A minibinder against a CGNR zinc finger protein

One glycine stood out at this site: it sat in a loop with no side chain to offer, yet the starting binder both leaned against it and hydrogen-bonded to its backbone. It belonged to our target, a CGNR zinc finger domain-containing protein from unclassified Chloroflexota, possibly represented here by just one domain.

The target sequence: MRNSAPAPDHGLEFVAGALALDFTNTVGGTHTEPTHDHIRGFDDLVRFLLLARNVSEADARRLITRAQRQPAEARKVVERAVALREAIWRVFSAVANDETPTAEDVALLRKEALRAASRAELAVAGGHGQWIWRVGEDLEYPVGALARSAVELLTTAEELSRLRECASETCQWLFLDRSKSRTRRWCDMRDCGNRAKARRFYERTTRAKRRGSSRRRPRGSAPRRRSSGRC

The starting binder, of 87 residues: MTLEEIAEEFGLDEEEKKALRILRKILRALREGKFPQLSFEEELELRSAASVFGIASTNALYILNRLAARPDLTEDEQLREFLRIIR

Here is the predicted structure of the unmutated complex.
């Protein structure tokens, strides 16, 4: 029922097994034919990281407050994050399909990762140094965290060998296949696998033109459900 | 279920058991709310343990932190689920 609500948290799925990959899965529809984008502004970007458990609730609040004081900078960060998301998707989709990603996309990942590294502070306390990132005070933290996740995954060969693109023709989601047989073909959403199997069975058994093609959903696809109480 | 029982369930060798003990220490810190500022030593330990399991350290931290937020699971159950996810 709440799929059409302004901020449905159930519309964000955390099934990919890596932060950067879950971030690419914030596009509704497919990346080549998107229908919806869960990242519409800086608050959505912060909410993604909060639900992903990448930032604390306190840091999320500080980021949102800071973005309200610097709306132009926040908008620029969102634009960079969306560009990065698409570059991450293109790079990892190419890798998953044994193709070479473009130099431009790889360069964008590198650029954002290096920019993120330059924003951490080196602090010395207690007899040793550590890198500190002031998360709630830096509007660029979200882009940097996502870029670092992507580059670290890309450079970890054993983990990258598990990278798959969902086999569903209507889904371009990326995930890490951690099954023992390494034969998982669909994202961890049962709907994608079940839809593909149900579609093949349906096509086998109802090939005549009088099949249930007349049962297609209402046009527009967004009518209010009338109260059946079912999803 | 104890850490030793988990190690037996997944057939972990001695190096993997050592790595699992490190991950449990990190998980405990995450349950206590120490993310994202692990100490330098904790980061080194995480990198070492993640390497044993062939997983990026940022991804290991990502999975552990999400598991640490599962109120329906005990610490040992969270650690077992971590192994199920990555193995």

Every structure and binding effect you will hear about was computed, and none was measured. That glycine was the target's Gly17, and the binder's fourth helix ran past it, from the target's Glu152 and Glu159 toward its Arg53. A script made swaps in the binder, and each candidate was compared with the incumbent, the best design up to then.

We began with Arg66→Leu in the fourth helix. The arginine lay against the target's Phe14 and Arg53 and hydrogen-bonded to the backbone of its Leu51. Predicted binding was far weaker. No reliable pose emerged, perhaps because leucine was too short to span that surface and could not make the bond.

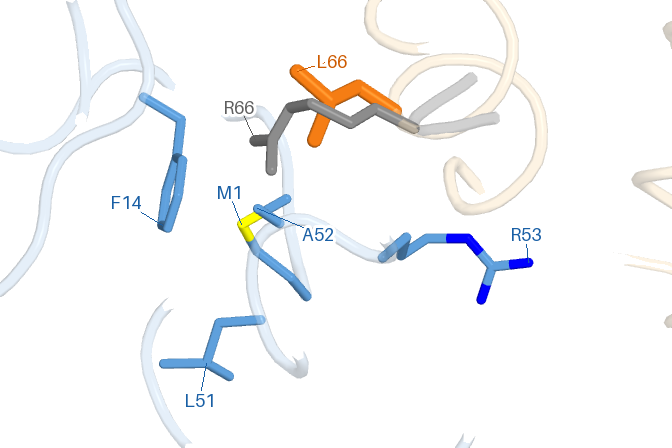
Arg66→Leu near the target's Phe14, Leu51 and Arg53, with the old side chain gray, the new one orange and target residues blue. Each close-up shows one of several predicted models, with close polar atoms joined by dashes; the discussion ignores those that don't recur across predictions.

Ile86→Thr changed a fifth-helix residue that only grazed the target's Arg162 and Arg178. The swap was predicted to be harmless, with no real gain, and was not kept. Threonine grazed the same arginines, suggesting that isoleucine had contributed little.

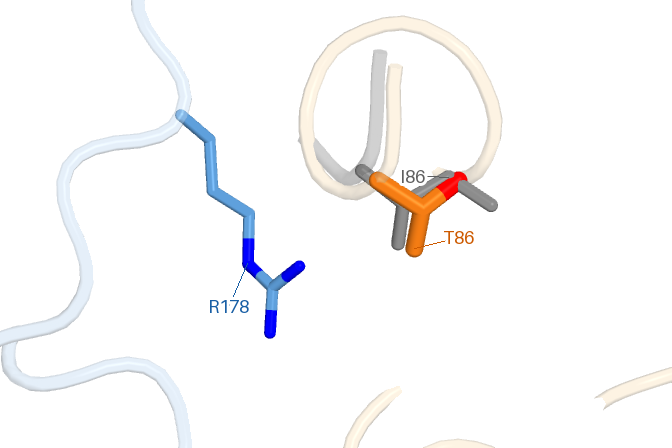
Ile86→Thr near the target's Arg178.

Arg87→Glu reversed the side-chain charge at the binder's tail, which had brushed the target's Arg162. The modelled interaction stayed about the same, so the incumbent remained. Glutamate formed a salt bridge with the target's Lys180, and its backbone bonded to Arg162. Such contacts at a chain end may have been too mobile to count.

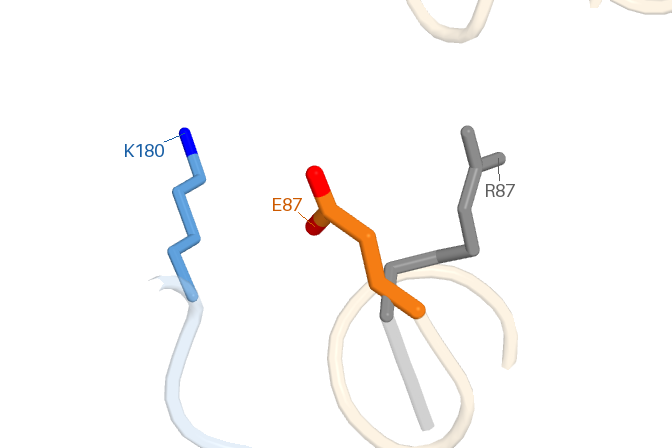
Arg87→Glu beside the target's Lys180.

The next candidate combined Arg87→Glu, at that lightly touching tail, with Gln37→Val, in a loop where glutamine hydrogen-bonded to the backbone of the target's Trp133. It was level with the incumbent by the score and was set aside. Valine just reached the target's Val135, Glu87 showed only its backbone bond to Arg162, and the binder's Phe35 gained contact with the target's Ser56. The glutamine's bond appeared dispensable.

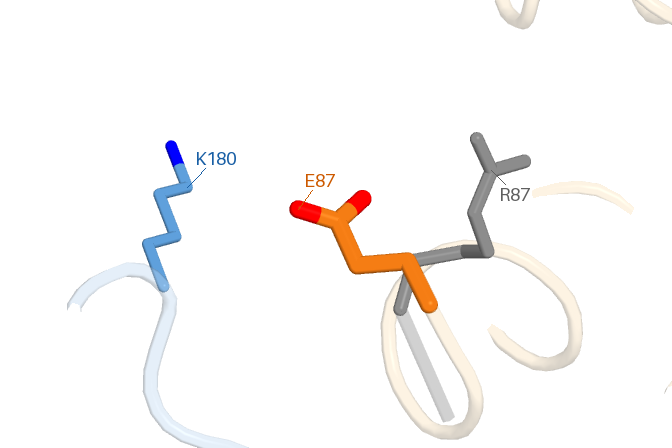
Arg87→Glu, one of this candidate's swaps, with the target's Lys180.

Ala56→Arg and Thr58→Gly came together at the start of the fourth helix. Alanine rested on the target's Glu152 and Thr156 and bonded to its Glu159 through the backbone, while threonine held Glu152 through both backbone and side chain. The pair was predicted to be harmful. The binder's placement became uncertain; crowding by arginine or loss of the hydroxyl could have been responsible.

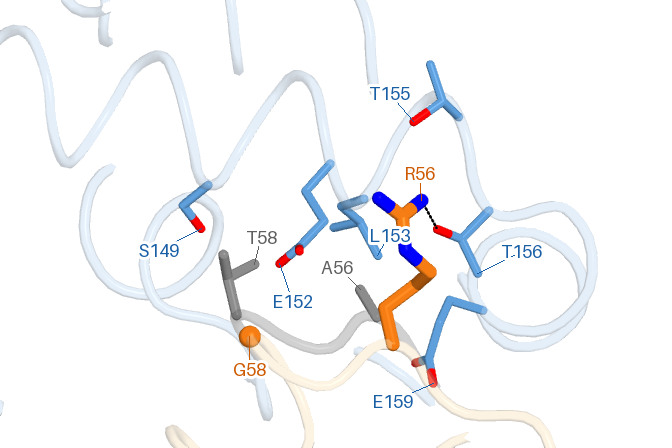
Ala56→Arg and Thr58→Gly near the target's Glu152, Thr156 and Glu159.

Tyr62→Lys replaced a fourth-helix ring that covered the target's Gly17, Ala18, Leu19 and Ala52 and hydrogen-bonded to its Asp22. The modelled interaction got much weaker, and no trustworthy pose remained. Lysine could in principle pair with an aspartate, but it probably could not fill the space as tyrosine had.

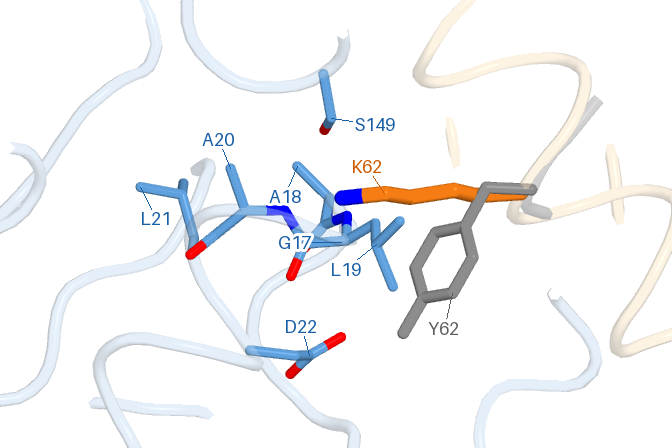
Tyr62→Lys, laid onto the earlier pose, with the target's Gly17, Ala18, Leu19 and Asp22.

With Arg66→Trp we returned to the arginine that touched the target's Phe14 and Arg53 and bonded to its Leu51 backbone. This candidate was superior by the score and became the incumbent. Tryptophan gave up the bond but lay across the target's Phe14, Ala52 and Arg53. Taken with the leucine result, this suggested that reach and a broad, flat surface mattered more than hydrophobicity alone.

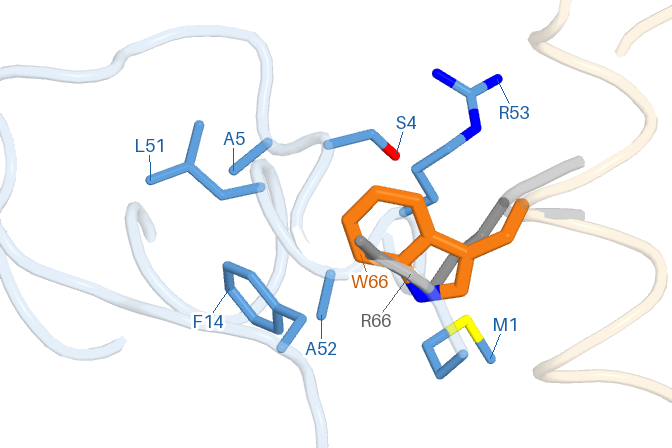
Arg66→Trp among the target's Phe14, Ala52 and Arg53.

Tyr62→Phe removed just the hydroxyl from the residue that covered the target's Gly17 loop and Ala52 and bonded to its Asp22. Predicted binding was much weaker. The model found no dependable pose even though the ring remained, which pointed to the hydroxyl's bond with Asp22 as an anchor.

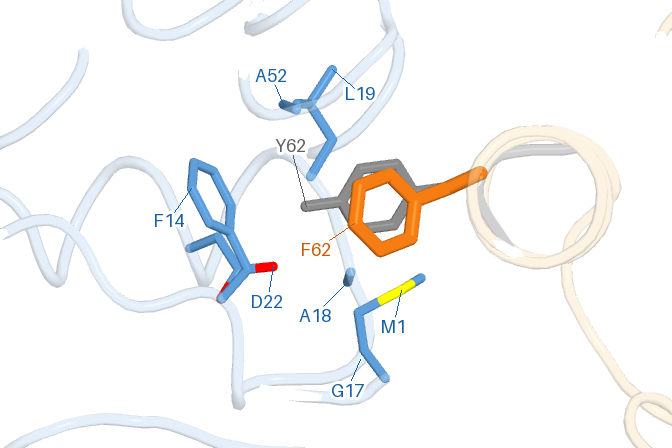
Tyr62→Phe, laid onto the earlier pose, near the target's Gly17, Leu19 and Asp22.

Glu14→Pro, at a second-helix position with no lasting target contact, was paired with Trp66→Tyr, where tryptophan covered the target's Phe14, Ala52 and Arg53. The candidate was far inferior by the score. Proline made no steady contact either, and tyrosine only skimmed Arg53. The smaller ring may have covered too little, though proline could also have disturbed its helix.

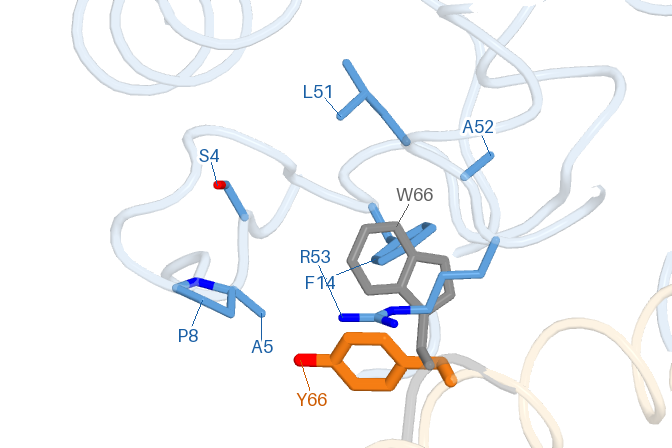
Trp66→Tyr near the target's Phe14, Ala52 and Arg53.

Ile63→Asn altered a fourth-helix residue in faint contact with the target's Arg178. The modelled interaction got stronger, and the swap was carried forward with Trp66. Asparagine hydrogen-bonded to the backbone of the target's Gly17, probably satisfying a polar group that isoleucine could not. Elsewhere, the binder's Gly54, Thr58 and Arg87 gained contacts with the target's Glu159, Arg148 and Arg162, respectively.

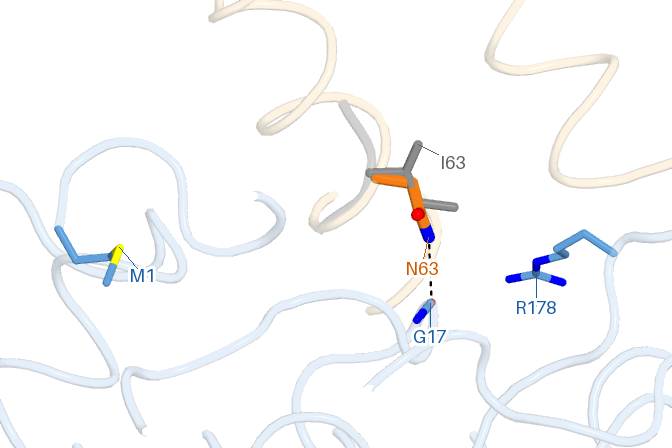
Ile63→Asn with the target's Gly17 and Arg178.

Then came Asn59→Leu with Ile85→Leu. The asparagine, in the fourth helix, touched the target's Ala18 and hydrogen-bonded to its Gly17 backbone and Glu159. The isoleucine, in the fifth, rested on the target's Arg178 and bonded to it through the backbone. Together the swaps were predicted to be very harmful. No pose was convincing, and although losing the amide seemed the likelier cause, the effects could not be separated.

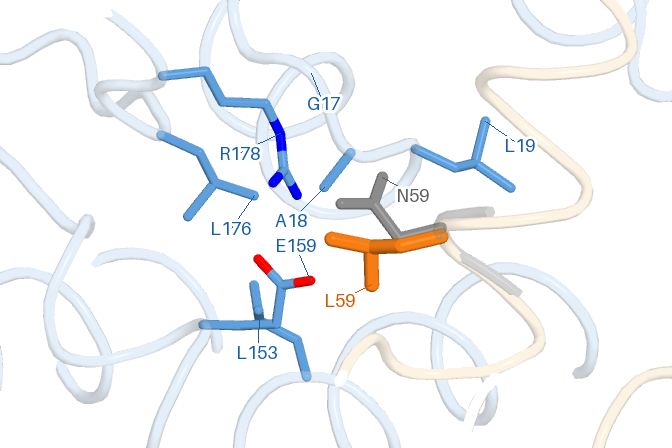
Asn59→Leu near the target's Gly17, Ala18 and Glu159.

Phe53→Asn changed a third-helix residue that hardly reached the target's Glu158. Predicted binding fell sharply. Asparagine had no steady contact and the binder shifted: its Thr58 and Asn59 picked up the target's Ser149, while its Phe35 and Phe40 left the target's Arg53 and Trp131. The ring's own target contact did not explain this; perhaps it had supported the binder's fold.

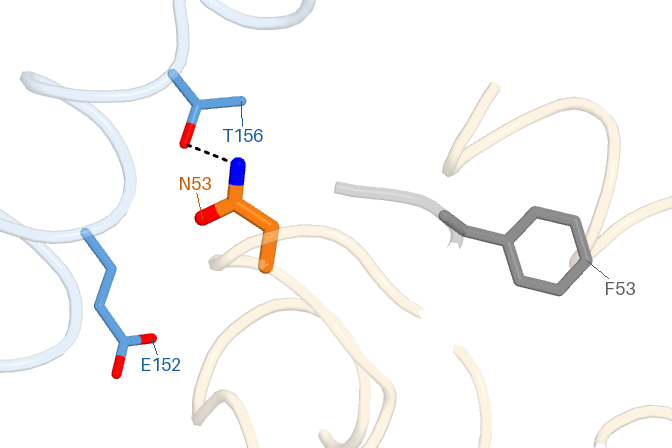
Phe53→Asn, with the old binder laid onto the new pose, near the target's Glu152 and Thr156.

Asn65→Trp replaced a fourth-helix amide that hydrogen-bonded to the backbone of the target's Arg53. By the score, this candidate was greatly inferior. It had no well-defined pose, plausibly because a bulky ring did not fit where a small polar group had approached the backbone.

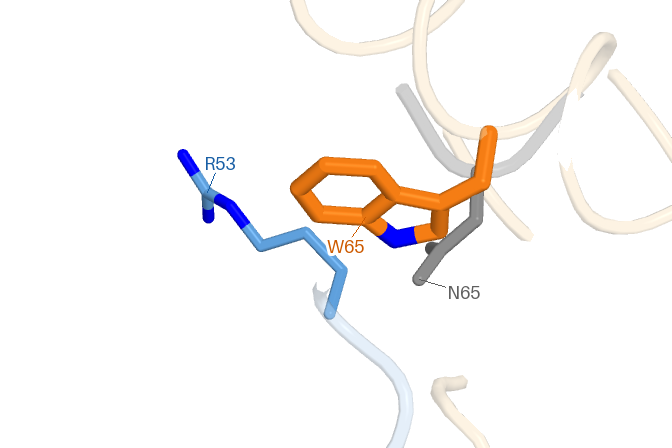
Asn65→Trp beside the target's Arg53.

Thr58→Gly was now tried alone, removing a side chain that touched the target's Arg148 and Glu152 and hydrogen-bonded to the latter. The modelled interaction got weaker. Glycine kept only the backbone bond to Glu152. The binder's Leu38 and Glu43 gained bonds to the target's Gln130, and its Phe40 moved from the target's Trp131 to His128, but this apparently did not make up for threonine's hydroxyl and packing.

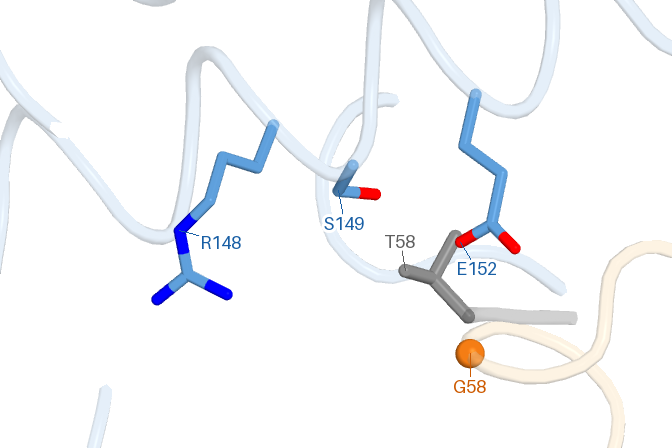
Thr58→Gly with the target's Arg148, Ser149 and Glu152.

Asn59→Phe put a ring in place of the amide that touched the target's Ala18 and linked its Gly17 backbone to its Glu159. The swap was predicted to be severely harmful. The model could not settle on a pose. Like leucine before it, phenylalanine could make neither side-chain bond, so this position seemed to need a polar bridge.

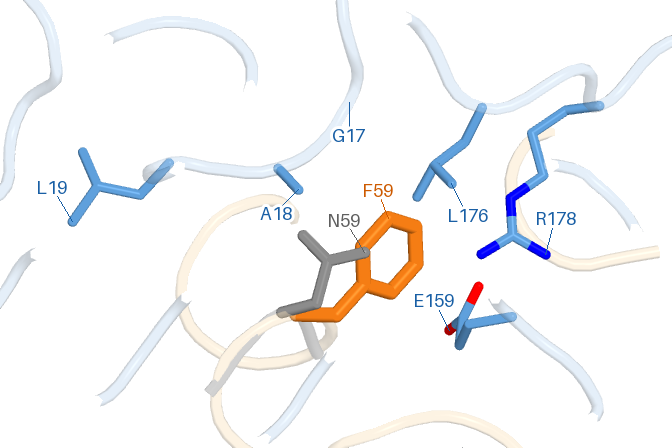
Asn59→Phe near the target's Gly17, Ala18 and Glu159.

Phe53→Leu was combined with Ala56→Leu. Phenylalanine merely brushed the target's Glu158, while alanine sat against its Glu152 and bonded to its Glu159 through the backbone. Predicted binding was far weaker, with no credible pose. Lost support from the ring or crowding at position 56 would each have fitted the earlier results, but neither was isolated here.

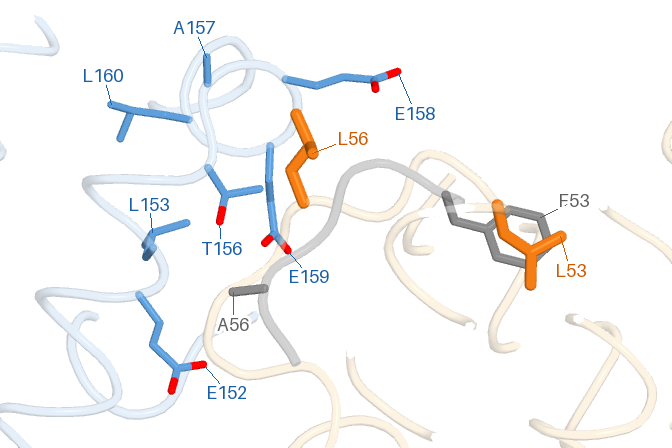
Ala56→Leu and Phe53→Leu, laid onto the earlier pose, near the target's Glu152, Glu158 and Glu159.

Phe40→Asn and Ile86→Tyr changed separate edges of the interface. The third-helix phenylalanine leaned on the target's Trp131, and the isoleucine grazed its Arg162. The pair was predicted to be helpful, and both swaps joined the incumbent. Asn40 nestled against the target's Gln130 and Trp131 and bonded to the Trp131 backbone, while Tyr86 hydrogen-bonded to the target's Glu159. The binder's Arg47 also no longer sat near the target's like-charged Arg148, though a few other contacts lapsed. Either new bond may have helped, and neither swap could be credited alone.

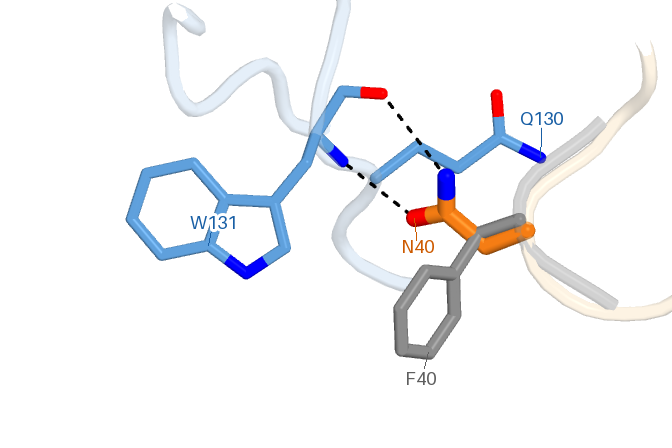
Phe40→Asn with the target's Gln130 and Trp131.

Phe35→Arg came with Thr58→Val. The loop phenylalanine rested on the target's Arg53 and Asn54, and threonine held its Glu152 through backbone and hydroxyl. The modelled interaction got far weaker, and the incumbent stayed. In a shifted pose, arginine only skimmed the target's Ser56, and valine touched its Ser149 and Glu152 but kept just the backbone bond. The binder's Asn40 lost its bond to the target's Trp131, and its Gly54 and Ile55 left Glu159. The missing ring, the missing hydroxyl or both may have been to blame.

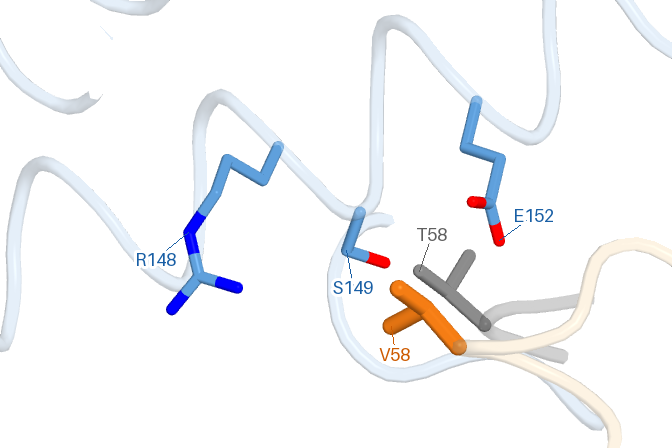
Thr58→Val near the target's Arg148, Ser149 and Glu152.

The best design overall therefore carried Phe40→Asn, Ile63→Asn, Arg66→Trp and Ile86→Tyr. It was far superior to the start by the score, and its interface was modelled with confidence.

Its sequence: MTLEEIAEEFGLDEEEKKALRILRKILRALREGKFPQLSNEEELELRSAASVFGIASTNALYNLNWLAARPDLTEDEQLREFLRIYR

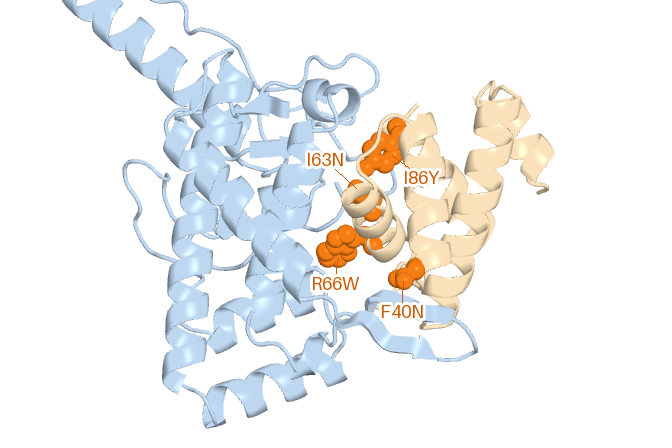
The final complex, with the target pale blue, the binder pale orange and side chains that differ from the start as orange spheres.

So what did this target want? The predictions favored a binder whose fourth helix carried the interface with well-placed polar groups: Thr58 for the target's Glu152, Asn59 between its Gly17 backbone and Glu159, and Asn63 for that same glycine. They favored Tyr62, hydroxyl included, reaching the target's Asp22, a small polar Asn65 beside its Arg53, and a broad Trp66 across its Phe14, Ala52 and Arg53. At the edges, they favored Asn40 and Tyr86 as a pair, bonding to the target's Trp131 backbone and Glu159.

The predictions argued against hydrophobic replacements at binder positions 59 and 65, leucine at 66, and stripping the hydroxyl from 58 or 62. They also supported keeping the binder's Phe53 despite its slight target contact and, less certainly, its Phe35 and small Ala56. Swaps at binder positions 37 and 87 made little difference, even when a new salt bridge appeared.